Edits to a minibinder against a bS18 acetyltransferase

The target is [ribosomal protein bS18]-alanine N-acetyltransferase from Lachnospiraceae.

Target sequence: MLEKICKAELSDLQDIAALESEIFSDAWSLKSLEETWNQKNAVIFAAKTEEKIAGYLIIYYVLDEGEIARIATAPSMRRQGAAGQMFQELVAFCEEQQITRIMLEVREGNKAARRFYEKCGFTEDGIRKNYYENPQENAILMSKNL

Starting minibinder: MKKPPPKTLEELEEFLEELKKEAEEEGIKNLDPIALYKLSQKWEDELEEQISGLSEPLKIRIRVAVRVYFREKNQ

Computed backbone of the complex, before any changes:
């Protein structure tokens, strides 16, 4: 049962790194997560249950623009609304920080994620060819005004 | 100790210099994000090529900073 969305604590990063390795062929290292956690212009949100991390969202921002680096849900916890709840928390954070536009990249073939972003109000801006590896794949560029 | 996010164009230029220095530490020499401004029609492709060897966190930091820099220079 999902209990809360909050900013990740340093102690959460090992679990997030484990999820990264489970989910992505191009997983971020624990070192990269720690560097991100320490940035003033970045936030890691975590979706938590009593027992574990159900998902996480990573955003970097400069002035009024942000870029979502990751949104991920643990495979065992999918379809429990974690991604939507993390996005709602992100929107609240963006309002607080006066971030008015957010952008992301997504694998061209990831239809579920693309539909999720469209429901969140993102639109397609273009394609970045062969952006992803393992397998090689185009990225769809998407953005949302807030 | 980390700096707060830039709030002015001058602070953003300083932030870009910090990012260039970090890129040099990761082995990418002569990154010139401001020079991409002259190539505005293709700047995203040129930037992605220049930063392709960097860690993902640094790539994203540079991408966001460069995008905002170009927007601010065009005001």
């Amino acid at each position: 049962m999902l209990e809360k969305i909050c900013k990740a604590e340093l102690s959460d990063l090992q679990d997030i790194a484990a999820l990264e390795s489970e989910i992505f062929s191009d997983a971020w290292s624990l070192k990269s997560l720690e560097e991100t956690w320490n940035q003033k212009n970045a936030v890691i949100f975590a979706a938590k249950t009593e027992e574990k991390i159900a998902g996480y969202l990573i955003i970097y921002y400069v002035l009024d623009e942000g870029e979502i680096a990751r949104i991920a849900t643990a495979p065992s916890m999918r379809r429990q609304g974690a991604a939507g709840q993390m996005f709602q928390e992100l929107v609240a954070f963006c309002e607080e920080q006066q971030i008015t536009r957010i952008m992301l990249e997504v694998r061209e073939g990831n239809k579920a994620a693309r539909r999720f972003y469209e429901k969140c109000g993102f639109t397609e801006d273009g394609i970045r060819k062969n952006y992803y590896e393992n397998p090689q794949e185009n990225a769809i560029l998407m953005s949302k005004n807030l | 100790m980390k700096k707060p996010p830039p709030k002015t164009l001058e602070e953003l230029e300083e932030f870009l210099e910090e990012l260039k220095k970090e890129a040099e530490e990761e082995g990418i020499k002569n990154l010139d994000p401001i020079a991409l401004y002259k190539l505005s029609q293709k700047w995203e492709d040129e930037l992605e090529e220049q930063i392709s060897g960097l860690s993902e966190p640094l790539k994203i930091r540079i991408r966001v900073a460069v995008r905002v820099y170009f927007r601010e220079k065009n005001q």

All structures and outcomes here are computed predictions, untested by experiment.

The first variant, V64W+A65W, ranks lower than the starting design. In binder helix 4, V64 lies against target Y61, V62 and E67, while A65 only grazes target V62. With tryptophans at these positions the binder cannot be placed reliably, which suggests too little room for two large rings. The starting design remains the parent, the best design so far and the basis for further edits.

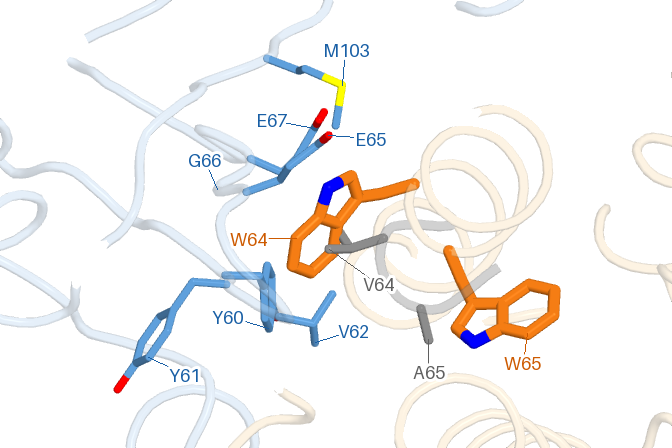
V64W+A65W near target Y61, V62 and E67, with old side chains in gray, new ones in orange and target residues in blue. The close-ups each come from a single predicted structure, whose polar contacts are dashed; only those that persist from model to model count as bonds in the text.

T8Y+I60M is predicted to stabilize the complex and becomes the parent. In helix 4, M60 meets the same target residues as the isoleucine did: W28, Y60, E67 and A69. Its flexible, unbranched chain may fit this partly aromatic surface better. Position 8, in helix 1, stays in marginal contact with target L63. The gain comes despite the loss of salt bridges from binder R63 to target E67 and E105, and cannot be assigned to either edit alone.

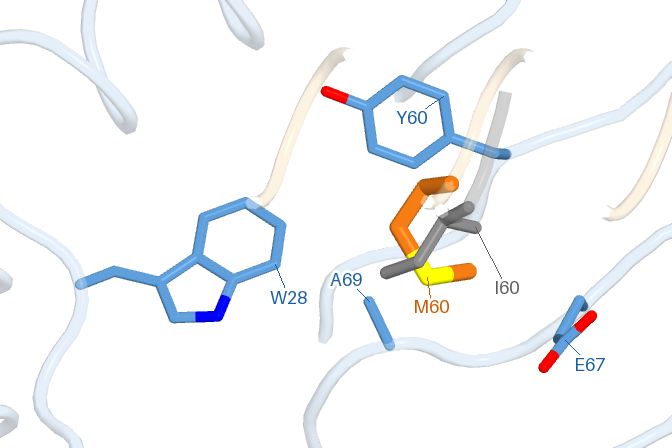
I60M among target W28, Y60, E67 and A69.

E48R+R61K ranks far higher and is carried forward. In helix 3, E48 pairs with target R128, whereas R48 pairs with target E105 and still rests against target Y131. Although this brings a positive charge near target R128, binder D45 now forms a salt bridge with that residue, and binder R63 regains its bridges to target E67 and E105. In helix 4, K61 stays against target Q39 and Y60 but lacks the arginine's hydrogen bond to Q39. The rearranged charge pairing plausibly contributes, though the edits are not tested separately.

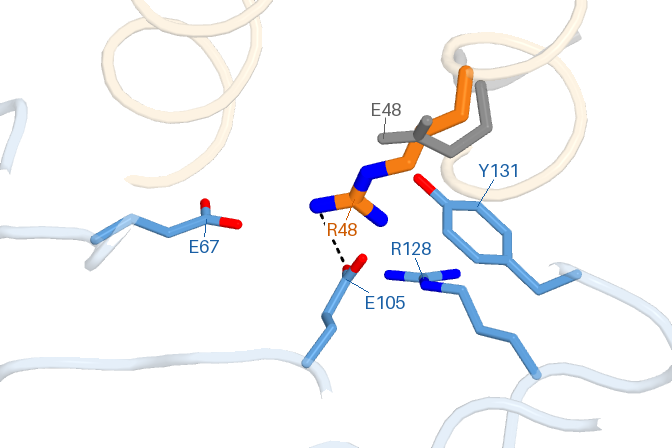
E48R with target E67, E105, R128 and Y131.

E44F+G53F is predicted to destabilize the complex greatly. In helix 3, F44 lies against target R128 and Y131 but cannot replace the glutamate's salt bridge to R128. The bridges from binder D45 to target R128 and from binder R48 to target E105 also disappear. Loop position 53 has no persistent target contact in either form. New packing, including binder F15 against target N41 and V62, apparently does not make up for the lost charge pairs.

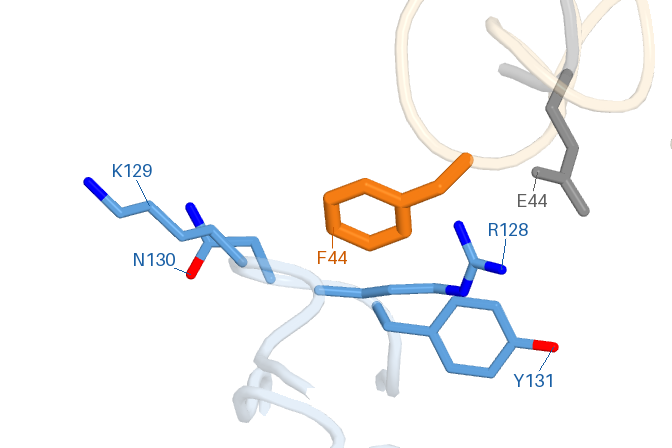
E44F near target R128 and Y131, with the old binder superimposed on the new pose.

With M1H+E56F, the design ranks far lower. Binder position 1 stays out of the interface, and position 56, in helix 4, contacts target W28 as either glutamate or phenylalanine. The contacts do not explain the drop.

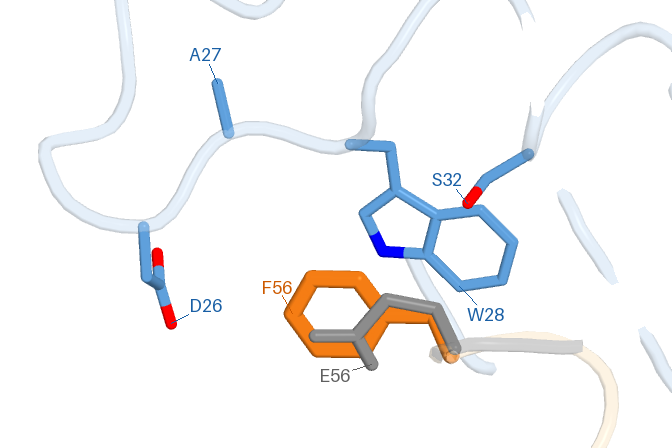
E56F beside target D26, A27, W28 and S32.

L12D+R67K also ranks far lower, and yields no reliable binding arrangement. In the parent, L12 of helix 1 lies against target L63, while R67 of helix 4 pairs with target E67 and leans on target M103. Aspartate puts a charge into a hydrophobic contact, and lysine keeps the arginine's charge but loses its reach and flat guanidinium group. Either change could be responsible.

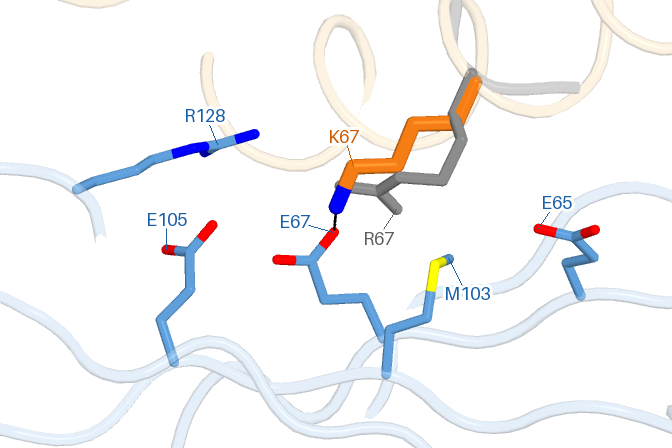
R67K with target E65, E67, M103, E105 and R128.

P57N+M60I is predicted to destabilize the complex strongly. In helix 4, P57 sits against target S32 and E35; the asparagine hydrogen-bonds to target E35 and contacts target W28 and Y60. The restored I60 keeps target Y60, E67 and A69 but no longer reaches W28, and binder V64 loses target Y60. This fits a preference for methionine at binder position 60, although removing a rigid proline early in the helix may also matter.

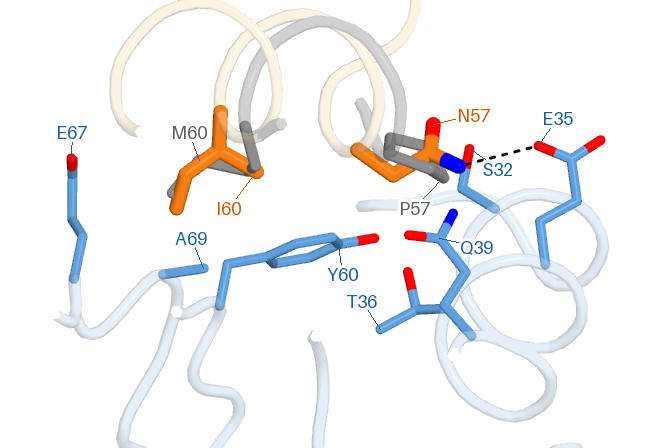
P57N+M60I near target S32, E35, Y60, E67 and A69.

The variant D45T+S55N ranks far lower than the parent. Neutral threonine in helix 3 removes the aspartate's salt bridge to target R128 and adds no lasting contact. Loop position 55 only brushes target E35 before and after. The lost charge pair is the most visible candidate for the cause, but an effect of the loop edit cannot be excluded.

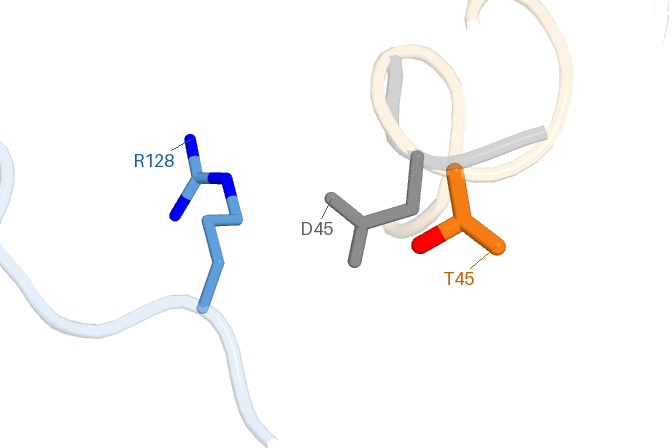
D45T next to target R128.

M1Q+D45P ranks lower. Binder position 1 again makes no regular contact, while proline removes the bridge from position 45 to target R128 and may distort helix 3. Binder E44 also loses target R128, and binder R48 switches from target E105 to E133. New contacts, a backbone hydrogen bond between binder S40 and target R128 and packing of binder W43 against target Y131, may partly compensate.

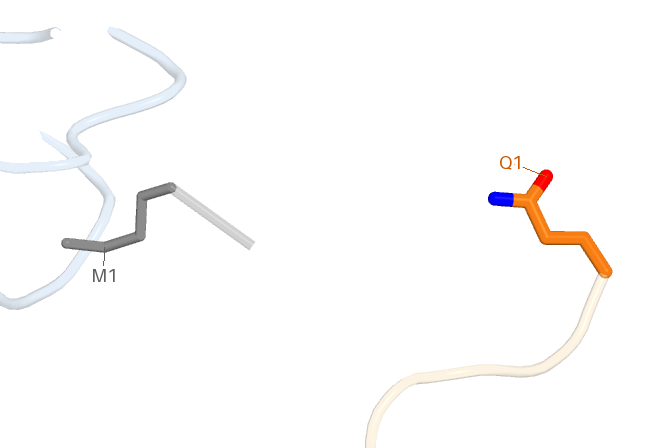
M1Q, with the old binder superimposed on the new pose and no target residue close enough to draw.

R48Q+V68W is predicted to destabilize the complex severely, leaving the binder's placement uncertain. Glutamine lacks the charge that pairs binder R48 with target E105, and tryptophan adds considerable bulk where V68 of helix 4 meets target E65. Lost attraction, crowding or both could account for the result.

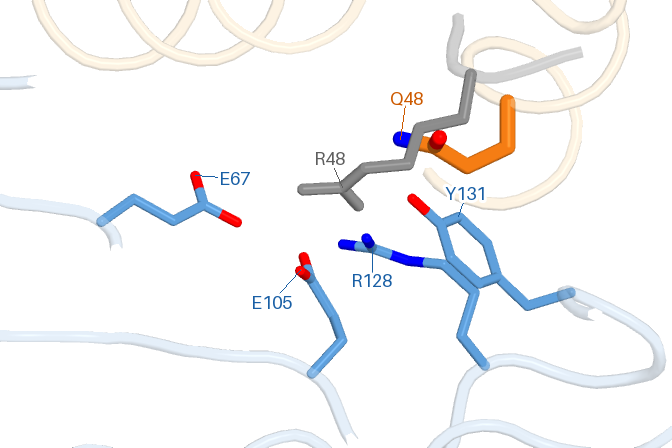
R48Q with target E67, E105, R128 and Y131.

With P5I+V64I, the complex ranks lower. Position 5, in helix 1, has no sustained target contact as either residue. Binder V64 touches target Y60, Y61 and V62, whereas the larger isoleucine keeps only Y61 and V62. Binder E11 and F15 gain contacts, but E44 and D45 lose their salt bridges to target R128. Even one extra carbon at this central position may shift how the binder sits.

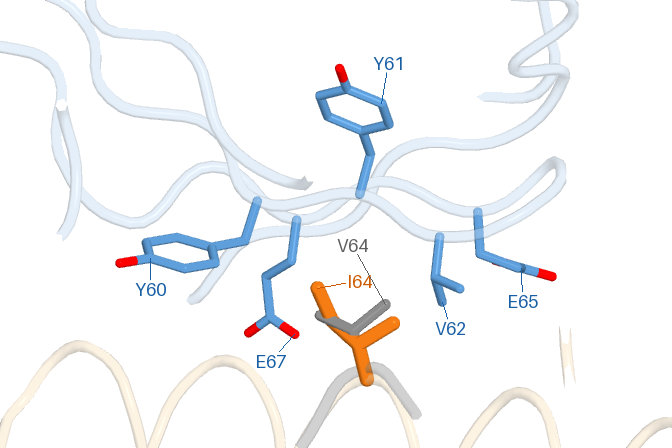
V64I against target Y60, Y61, V62, E65 and E67.

P5I+E72L ranks higher and becomes the new parent. I5 still lies outside the interface. In helix 4, E72 has no consistent target partner, and leucine there just reaches target L63. A nonpolar side chain may suit that neighbor better than a charged one, but so slight a contact explains little. Since this variant and the preceding one share P5I, their comparison favors V64 with L72 over I64 with E72, without showing what P5I contributes.

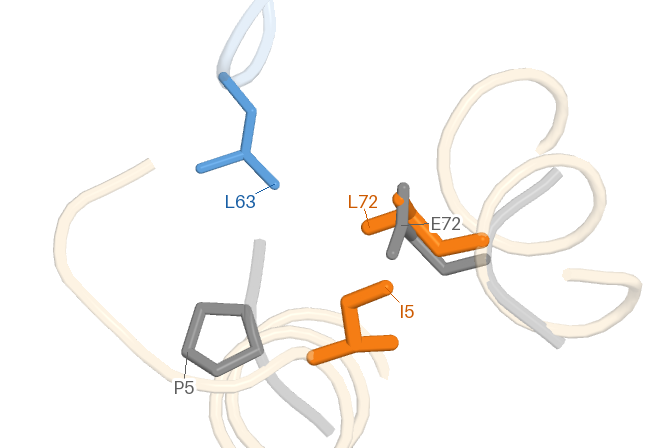
P5I+E72L with target L63.

E56L+M60K ranks far lower, with no dependable model of the complex. In the parent, binder E56 and M60 both touch target W28, and M60 also covers target Y60, E67 and A69. Lysine resembles methionine in shape, but burying its charge there is probably costly, even near a glutamate. Replacing E56 may add to the loss.

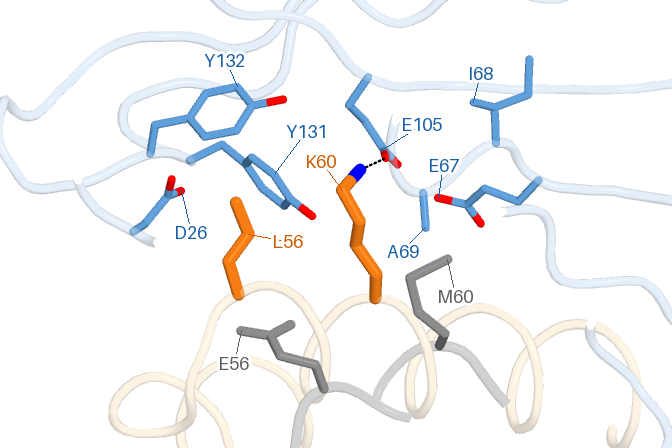
E56L+M60K near target D26, E67, A69, E105 and Y131.

R63L+V64R is predicted to destabilize the complex substantially. In helix 4, R63 forms salt bridges with target E67 and E105 and a hydrogen bond with target Y131, none of which leucine retains. The new R64 pairs with target E65 and E67 and touches target V62 and M103, but gives up the valine's contacts with target Y60 and Y61. Moving the charge one residue along turns it about 100 degrees around the helix, and the new pairs apparently cannot replace the original arrangement.

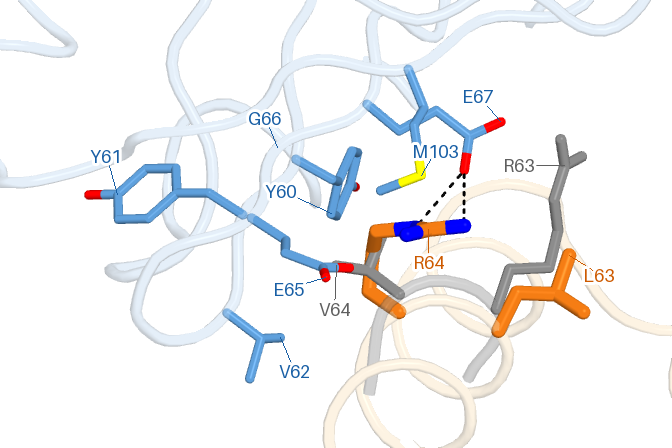
R63L+V64R with target Y60, Y61, V62, E65, E67 and M103.

R63A+R67E likewise ranks far lower. Alanine reduces the polar network of binder R63 to a glancing contact with target E67. The glutamate at binder position 67 stays against target M103 and trades the bridge with target E67 for one with target R101, but sits near the negative charge of target E65. Binder E44, D45 and R48 lose their salt bridges too. Removing positive charge from helix 4 appears poorly suited to this acidic surface.

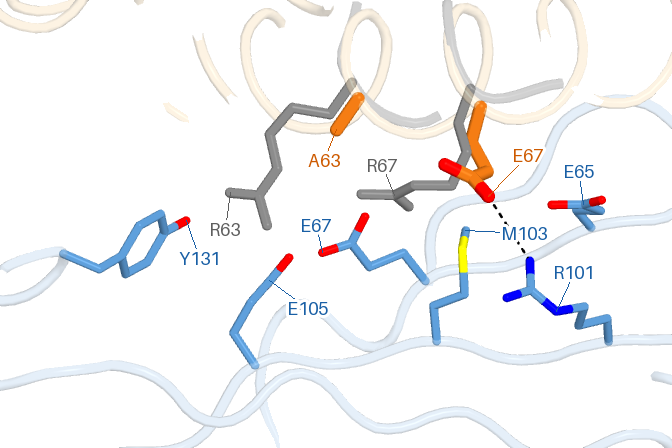
R63A+R67E among target E65, E67, R101, M103 and E105.

R48E+K61Y is predicted to destabilize the complex by a wide margin. Binder Y61 keeps the lysine's contacts with target Q39 and Y60 and adds hydrogen bonds to target Q39 and the backbone of target N41. Binder E48, however, cannot pair with target E105 and only skims target R128 and Y131, while binder D45 and R63 lose their salt bridges. This reverses the pairing that appears with E48R+R61K, suggesting that R48 supports the wider charge network.

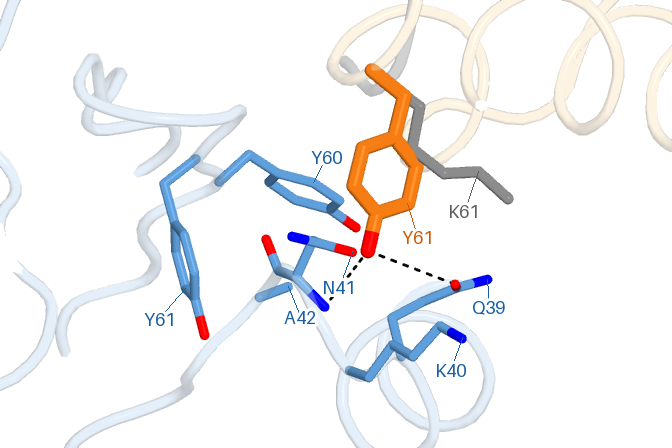
K61Y near target Q39, N41 and Y60.

The best design overall carries P5I+T8Y+E48R+I60M+R61K+E72L. It ranks far higher than the start, and its interface is predicted with confidence.

Final sequence: MKKPIPKYLEELEEFLEELKKEAEEEGIKNLDPIALYKLSQKWEDELREQISGLSEPLKMKIRVAVRVYFRLKNQ

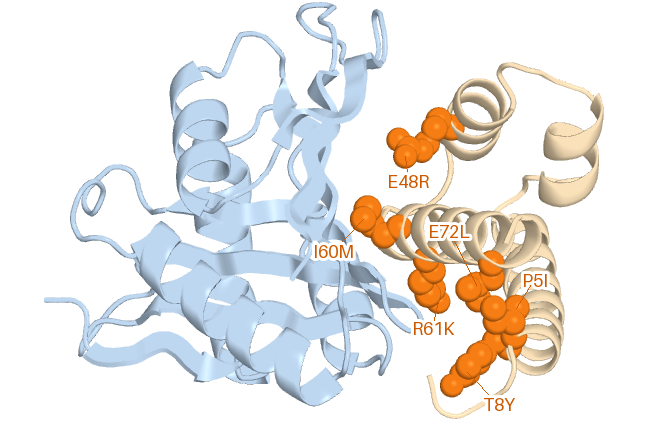
The whole final complex, with the target in pale blue, the binder in pale orange and side chains that differ from the start as orange spheres.

Because edits come in pairs, the preferences of single positions are inferences. The predictions favor a binder whose helix 4 carries most of the interface with closely fitted nonpolar side chains: a flexible methionine at 60 against target W28, Y60 and A69, and compact valines at 64 and 68. Binder E56, P57 and K61 line one end of this patch, while Y8 and L12, and marginally L72, meet target L63 at the other.

The predictions also favor charges matched to their neighbors. Binder arginines at 48, 63, 67 and 71 face the acidic target residues E105, E67, E65 and D64, while binder E44 and D45 in helix 3 pair with target R128. The changes to avoid are added bulk at binder positions 64, 65 and 68, charge at 12, 60 or 64, hydrophobic replacements for E56, and removal or reversal of the paired charges, even when new contacts form elsewhere.